# Substitutions in a nanobody designed against a nucleotidyl transferase domain protein

The target was a polymerase nucleotidyl transferase domain-containing protein from the Terrabacteria group.

Target sequence: MTKAETETVKQLAIALPMNAIQSFCQRWQIAELSVFGSILRDDFNAESDVDFLYALKTNTRWRLSDLIDAEEELEKMLSRKVDLVGKTTIEQSHNWLRKQNILSSAKVIYEDE

Starting nanobody (VHH), numbered sequentially rather than by an antibody scheme: EVQLVESGGGLVQPGRSLTLSCAASGFTIDDYYMGWYRQAPGKQRELVAAILFRNIDYADSVKGRFTISRDNAKNSIYLQMNSLRPEDTALYYCARGQGLFSTRLGVWGQGTQVTVSS

The two are predicted to dock like this:
Amino acid sequence: MTKAETETVKQLAIALPMNAIQSFCQRWQIAELSVFGSILRDDFNAESDVDFLYALKTNTRWRLSDLIDAEEELEKMLSRKVDLVGKTTIEQSHNWLRKQNILSSAKVIYEDE
Amino acid sequence: EVQLVESGGGLVQPGRSLTLSCAASGFTIDDYYMGWYRQAPGKQRELVAAILFRNIDYADSVKGRFTISRDNAKNSIYLQMNSLRPEDTALYYCARGQGLFSTRLGVWGQGTQVTVSS
Repeated sequence: MTKAETETVKQLAIALPMNAIQSFCQRWQIAELSVFGSILRDDFNAESDVDFLYALKTNTRWRLSDLIDAEEELEKMLSRKVDLVGKTTIEQSHNWLRKQNILSSAKVIYEDE
Repeated sequence: EVQLVESGGGLVQPGRSLTLSCAASGFTIDDYYMGWYRQAPGKQRELVAAILFRNIDYADSVKGRFTISRDNAKNSIYLQMNSLRPEDTALYYCARGQGLFSTRLGVWGQGTQVTVSS
């Protein structure tokens, strides 16, 4: 098991299908994928969404329709509602406290070489 | 309380232009996915245009004719509709994502009617 997979199992409220997530990231040209929000906390339950933070590879661009399609694929993979949020999108926010809370708390579960 | 109020609809002739406005209250629009959707009689509601920060998408049927814009100072989004056609006749809704940065819709306005007829 990779270091990231081991930490993910130990620190998350649910186990994630890491082989499927790796394939997803490669197909969508994601350089880094993290989780944040309730999946990292004790209040996560069966009705909780899974929140992901992504960064794309250099020179990769998504339309908003691509983001929606990728989000739906993760929802099917996990059988849960998913929010898939761009790191560069959050960095455009002027809401400093919320931006800082998300970026500082996110846990990386996938990185490209 | 969170509200979206559309305005600017009306009856116009084909080939003319119209600007729709959506005023938001109870939240600031800056970090939200916002969009215009439309529903013609007997049809399902469909995306017209969406915006999140600098990312914008349009339905293929309106590309080159419609422009979405956002004015954070007025807490509003707009839809400039040029070269209107009868098939653009619909009730136009403003919508917001259910949470910050989320593309899943959670808040809707009441709609403004656009009728394009000769």

Nothing was measured at the bench: every structure was predicted, and each effect was judged by the model's score for the interface.

## Trial 1. Tyr33→Asp/Arg104→Tyr

In the starting design, which served as the first parent, Tyr33 of CDR1 rested against target Leu64. Arg104 of CDR3 formed salt bridges with the target's Asp49, Glu75 and Asp83, lay along Lys81 and Val82, and hydrogen-bonded to the Val82 backbone.

The pair was predicted to weaken binding greatly, and the parent was kept. The variant could not be placed reliably on the target. Removing a cation from an acidic patch and putting a carboxylate beside a leucine were both plausible causes.

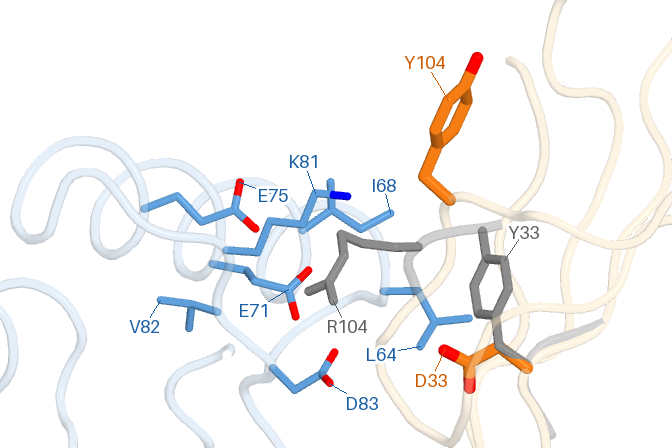
Arg104→Tyr and Tyr33→Asp laid onto the parent's pose, with old side chains gray, new ones orange and target residues, including Leu64, Glu75 and Asp83, blue. The close-ups each come from a single predicted structure, whose polar contacts are dashed; the text follows the consensus of the predictions, so the two can differ.

## Trial 2. Phe101→Asn/Arg104→Leu

Phe101 of CDR3 sat among the target's Val85, Ile90, Ser93 and Ile102. It was replaced together with the salt-bridging Arg104.

By the score, this variant was far inferior to the parent and was dropped. No dependable complex emerged. Asparagine probably suited the largely nonpolar site poorly, and leucine could not pair with carboxylates, but the two effects were not separated.

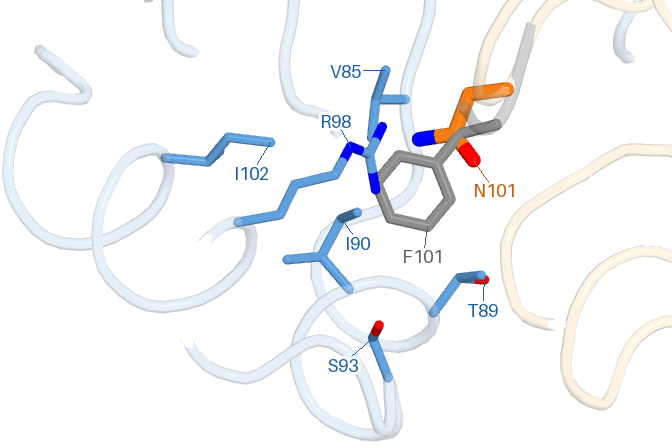
Phe101→Asn among target Val85, Ile90, Ser93 and Ile102.

## Trial 3. Phe101→Tyr/Ser102→Asn

Here the binder's Phe101 gained a hydroxyl within the same site, while neighboring Ser102, hydrogen-bonded to target Asp83, became an amide.

The change was computed to be strongly unfavorable, and the parent stood. The binding mode was uncertain. Either a hydroxyl among aliphatic side chains or extra bulk beside Asp83 might have disturbed a closely fitted loop.

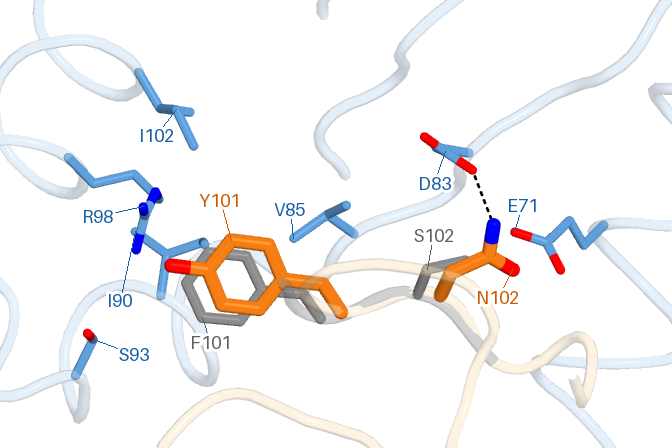
Phe101→Tyr/Ser102→Asn with target Asp83, Val85, Ile90 and Ile102.

## Trial 4. Asp31→Leu/Phe53→Glu

Asp31 of CDR1 touched and hydrogen-bonded to target Ser93. Phe53 of CDR2 covered the target's Thr89, Gln92 and Ser93.

The variant was expected to be a much weaker binder than the parent and was discarded. With no trustworthy structure, the lost hydrogen bond and the exchange of an aromatic ring for a charge both remained possible explanations.

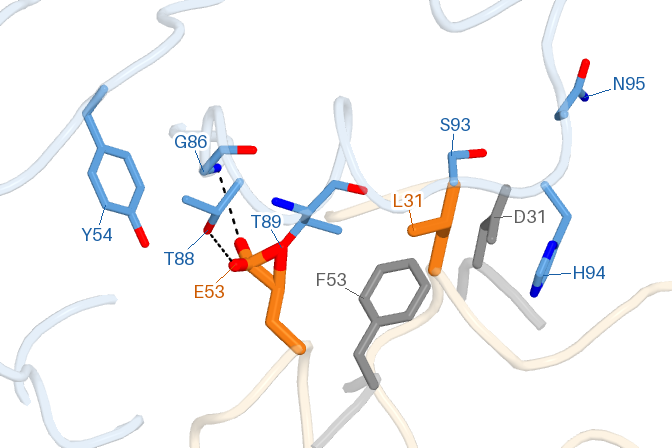
Phe53→Glu and Asp31→Leu near target Thr89, Ser93, His94 and Asn95.

## Trial 5. Asp31→Asn/Ile56→Met

The binder's Asp31, partner of target Ser93, became its neutral amide. The second substitution fell on Ile56 of CDR2, which only grazed target Leu64.

Together they were predicted to weaken binding sharply, so neither was kept. The model found no convincing arrangement. Since asparagine can still form hydrogen bonds, the charge at position 31 may have mattered, although methionine could also have been responsible.

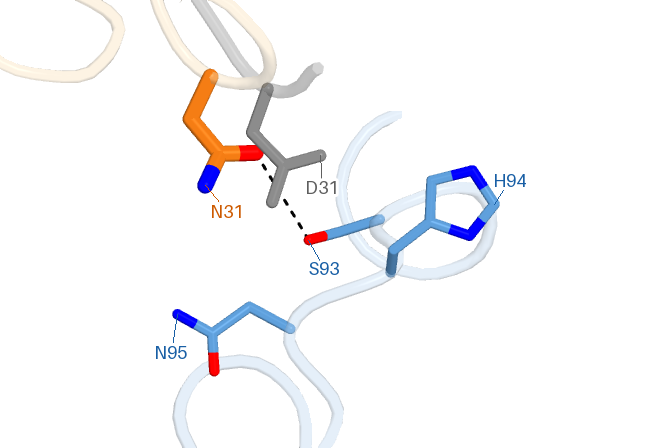
Asp31→Asn beside target Ser93, His94 and Asn95.

## Trial 6. Asp31→Ser/Tyr58→Asp

The binder's Asp31 was shortened to serine opposite target Ser93, and Tyr58 of CDR2, in marginal contact with target Arg63, became acidic.

This combination was markedly inferior by the score and was set aside. Its contacts could not be assigned. Serine may have failed to reach the target, or the loss of tyrosine may have unsettled the nanobody's own structure.

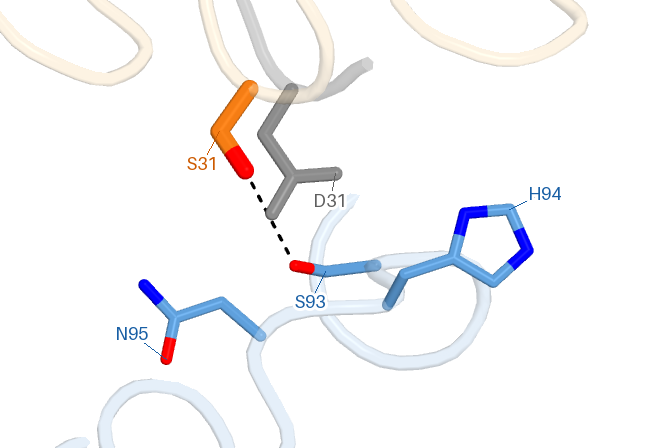
Asp31→Ser with target Ser93, His94 and Asn95.

## Trial 7. Leu52→Asp

Leu52 of CDR2 lay against both Leu64 and Thr89 of the target.

Aspartate here was computed to be highly unfavorable, and the parent kept its leucine. Although no reliable pose resulted, the single substitution tied the loss to this position. The likely cost was stripping water from a carboxylate where neither contacting residue offered a countercharge.

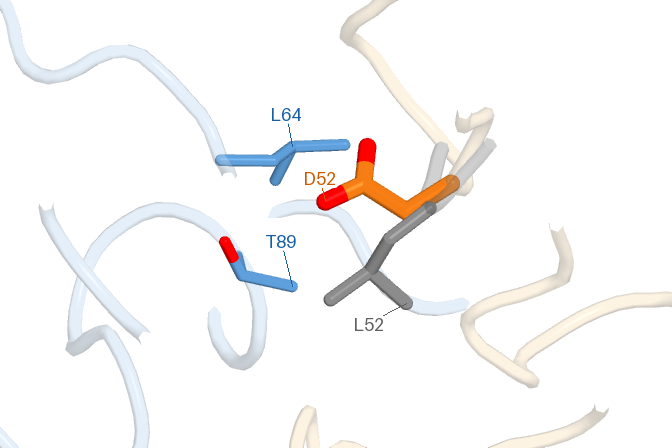
Leu52→Asp with target Leu64 and Thr89.

## Trial 8. Phe53→Ser/Asp57→Ile

Both substitutions lay in CDR2. Phe53 contacted target Thr89, Gln92 and Ser93, while Asp57 made a salt bridge with target Arg63, touched Leu64 and hydrogen-bonded to the Ser65 backbone.

The variant was about level with the parent by the score and was not adopted. Ser53 hydrogen-bonded to Gln92, and Ile57 retained only the Leu64 contact. Elsewhere in the binder, Phe101 reached target Thr89 and Asn55 left Leu64. Neither the ring nor the salt bridge appeared indispensable, though gains and losses might have cancelled.

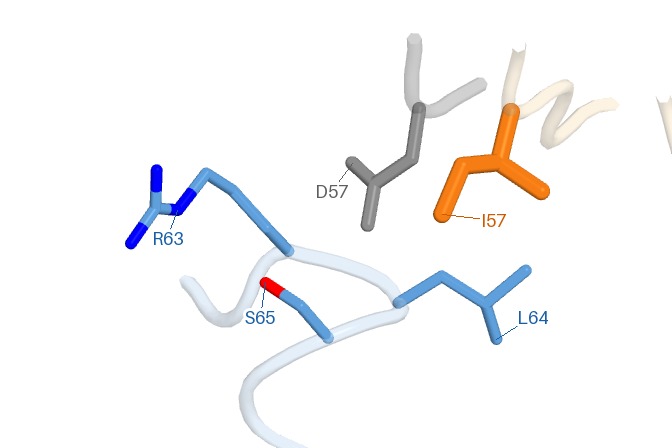
Asp57→Ile beside target Arg63, Leu64 and Ser65.

## Trial 9. Asp31→Tyr

The binder's Asp31, with its hydrogen bond to target Ser93, was now replaced alone.

A much weaker binder was expected from this substitution, and the parent remained. The complex was again poorly defined. Leucine, asparagine and serine had fared similarly in paired substitutions, which suggested a preference for a small acidic residue, but only tyrosine was tested in isolation.

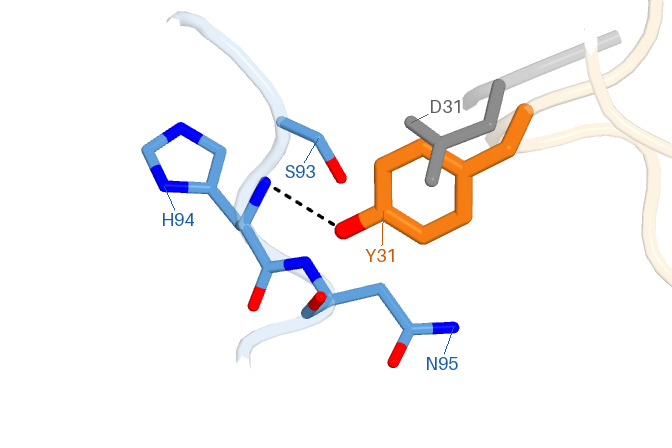
Asp31→Tyr near target Ser93, His94 and Asn95.

## Trial 10. Gly99→Arg/Leu100→Pro

In CDR3, Gly99 had no consistent contact with the target, and Leu100 leaned on target Arg98.

The pair was predicted to strengthen binding greatly, and the variant became the parent. Arg99 formed salt bridges with the target's Asp49, Asp51 and Asp83, while Pro100 preserved the contact with Arg98. That target arginine also gained a contact with binder Phe101 and a salt bridge with binder Asp31, which lost its packing against Ser93. The new cation probably complemented the acidic patch, and proline may have stiffened the loop, but their shares of the gain were unresolved.

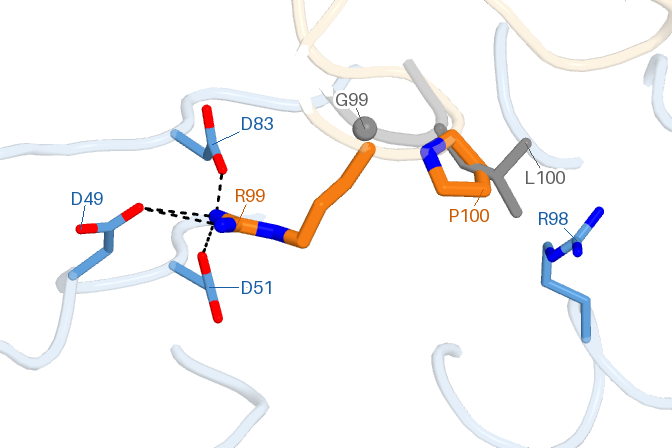
Gly99→Arg/Leu100→Pro with target Asp49, Asp51, Asp83 and Arg98.

## Trial 11. Asp57→Glu/Pro100→Leu

The binder's Asp57, which paired with target Arg63 and contacted Leu64 and the Ser65 backbone, was lengthened by a methylene. Pro100, against target Arg98, reverted to leucine.

The result was far inferior by the score, and the parent was retained. Glu57 touched and hydrogen-bonded to Leu64 and Ser65 but no longer engaged Arg63. Leu100 still met Arg98, yet the salt bridge from binder Asp31 to that arginine vanished. Because the Arg63 bridge had been lost without net cost in trial 8, removal of proline was a reasonable suspect, though a poor fit of glutamate was not excluded.

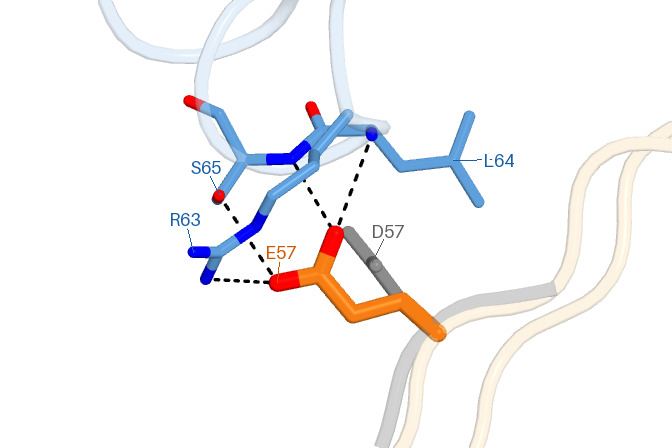
Asp57→Glu with target Arg63, Leu64 and Ser65.

## Trial 12. Gln98→His

The binder's Gln98, in CDR3, made only glancing contact with target Asp49.

Histidine was computed to be favorable and was carried forward into a new parent. It lay against target Asp83 and hydrogen-bonded to it, while binder Arg104 gained packing against target Val82. The rigid imidazole probably presented a donor to the carboxylate more effectively than flexible glutamine had.

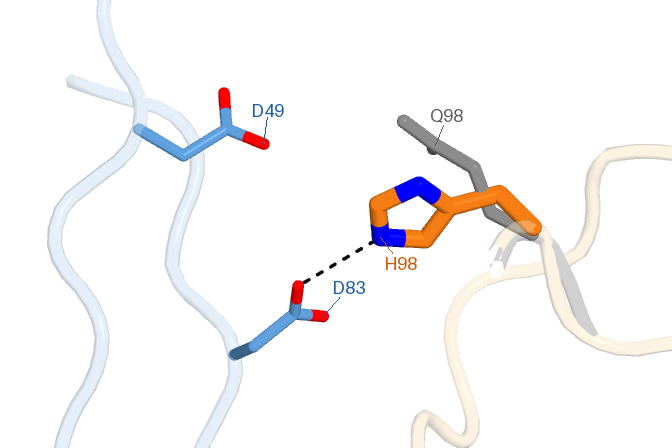
Gln98→His beside target Asp49 and Asp83.

## Trial 13. Thr103→Asn/Arg104→Trp

Thr103 of CDR3 touched Leu67 and Ile68 on a target helix and hydrogen-bonded to Glu71. In this parent, Arg104 bridged to target Asp49 and Asp83, contacted Glu71, Lys81 and Val82, and bonded to the Val82 backbone.

The variant was expected to be a weaker binder and was not pursued. Asn103 kept Leu67 and the Glu71 bond but traded Ile68 for Leu64. Trp104 retained the backbone bond and lay against Glu71, Glu75 and Asp83, while binder His98 lost its packing on Asp83. Aromatic contact apparently did not repay the missing salt bridges, although asparagine may have contributed.

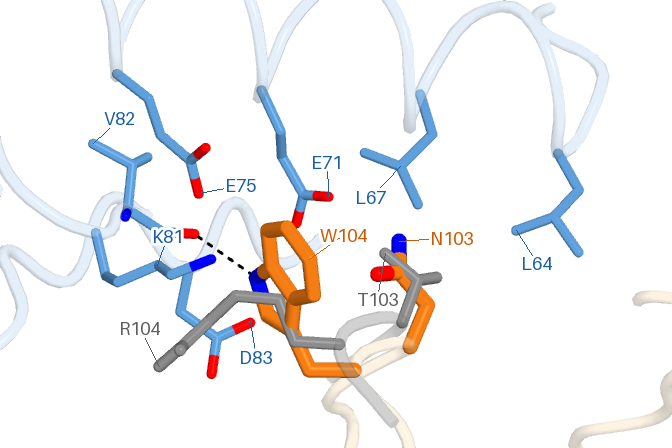
Arg104→Trp and Thr103→Asn with target Leu64, Leu67, Glu71, Glu75, Val82 and Asp83.

## Trial 14. Arg54→Ser/Asn55→Asp

Arg54 of CDR2 rested on target Gln92 and hydrogen-bonded to it through the binder's backbone. Adjacent Asn55 touched target Leu64.

This variant was superior by the score and replaced the parent. Ser54 kept the backbone bond and added a side-chain bond to Gln92, and Asp55 remained against Leu64. Binder Arg104 also came near the like charge of target Lys81. The added hydrogen bond may have helped, as may a more negative CDR2 in the vicinity of target Arg63, but neither substitution was tested alone.

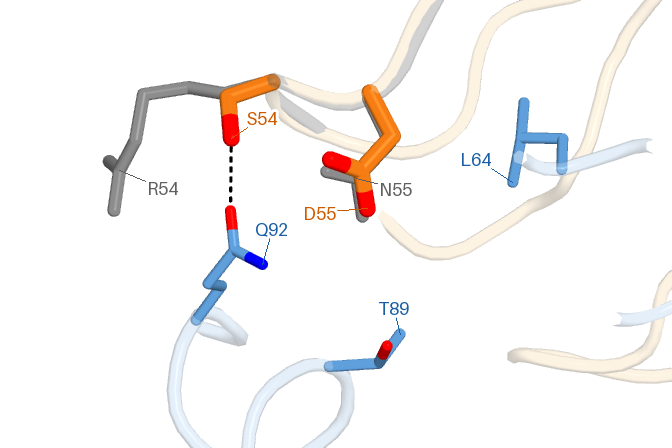
Asn55→Asp and Arg54→Ser with target Leu64, Thr89 and Gln92.

## Trial 15. Phe53→Leu/Thr103→Arg

The binder's Phe53 lay across target Thr89, Gln92 and Ser93, and its Thr103 engaged target Leu67, Ile68 and Glu71.

These substitutions were predicted to weaken binding severely, leaving the parent in place. Leu53 kept the same neighbors, whereas Arg103 touched only Leu67 and formed no salt bridge with Glu71. Binder Tyr33 and Asp55 lost contact with target Leu64, and Asp57 lost its packing against Arg63. The long arginine may have pushed the nanobody away from the helix, though a cost from leucine remained possible.

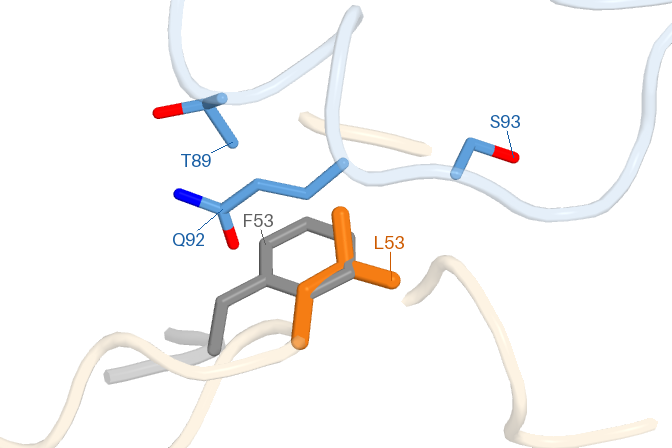
Phe53→Leu against target Thr89, Gln92 and Ser93.

## Trial 16. Leu52→Met

The binder's Leu52, touching target Leu64 and Thr89, was exchanged for an unbranched nonpolar residue.

The substitution was computed to be essentially neutral, and leucine was retained. Met52 contacted Thr89 but not Leu64. Set beside aspartate in trial 7, this suggested that nonpolar character mattered more here than exact shape.

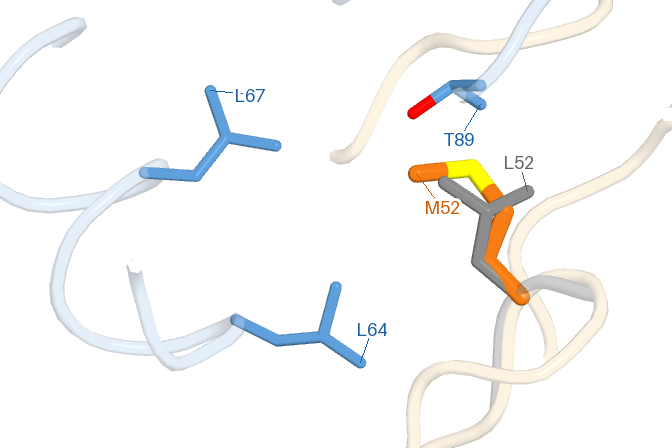
Leu52→Met with target Leu64, Leu67 and Thr89.

## The resulting design and the target's preferences

The best design was that of trial 14, far superior to the start by the score. It carried Arg54→Ser/Asn55→Asp/Gln98→His/Gly99→Arg/Leu100→Pro.

Final sequence: EVQLVESGGGLVQPGRSLTLSCAASGFTIDDYYMGWYRQAPGKQRELVAAILFSDIDYADSVKGRFTISRDNAKNSIYLQMNSLRPEDTALYYCARGHRPFSTRLGVWGQGTQVTVSS

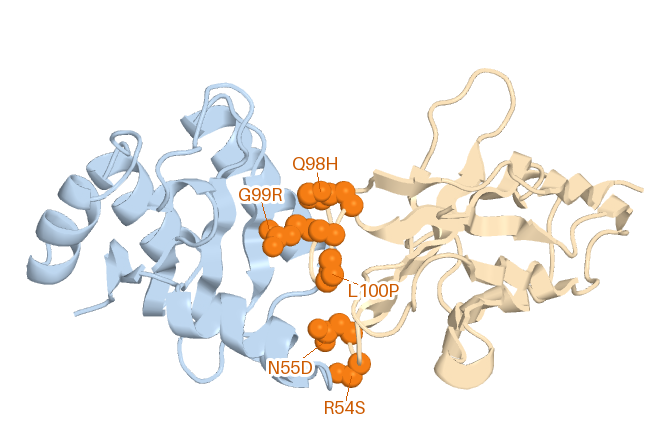
The whole final complex, with the target pale blue, the binder pale orange and side chains that differ from the start as orange spheres.

The predictions favored a CDR3 that brought cations and hydrogen-bond donors to the target's acidic patch. In the final model, binder Arg99 paired with target Asp51 and Asp83, and binder Arg104 with Asp49, Glu75 and Asp83, while the binder's His98 and Ser102 also bonded to Asp83. In the same loop, Pro100 met target Arg98, Phe101 filled the site lined by Val85, Ile90 and Ile102, and compact Thr103 fitted the helix bearing Leu67, Ile68 and Glu71.

Outside CDR3, the favored binder had aspartate at 31 for target Ser93 and Arg98, a nonpolar residue at 52 near target Leu64 and Thr89, and the Ser54/Asp55 pair facing target Gln92 and Leu64. Binder positions 53 and 57 tolerated one joint replacement, by serine and isoleucine.

The clearest things to avoid, each computed to be highly unfavorable alone, were aspartate at 52 and tyrosine at 31. With less certainty, because the substitutions came in pairs, the predictions also argued against other replacements of Asp31, against removing Tyr33, Pro100 or Arg104, against added polarity at 101, and against larger side chains at 102 and 103.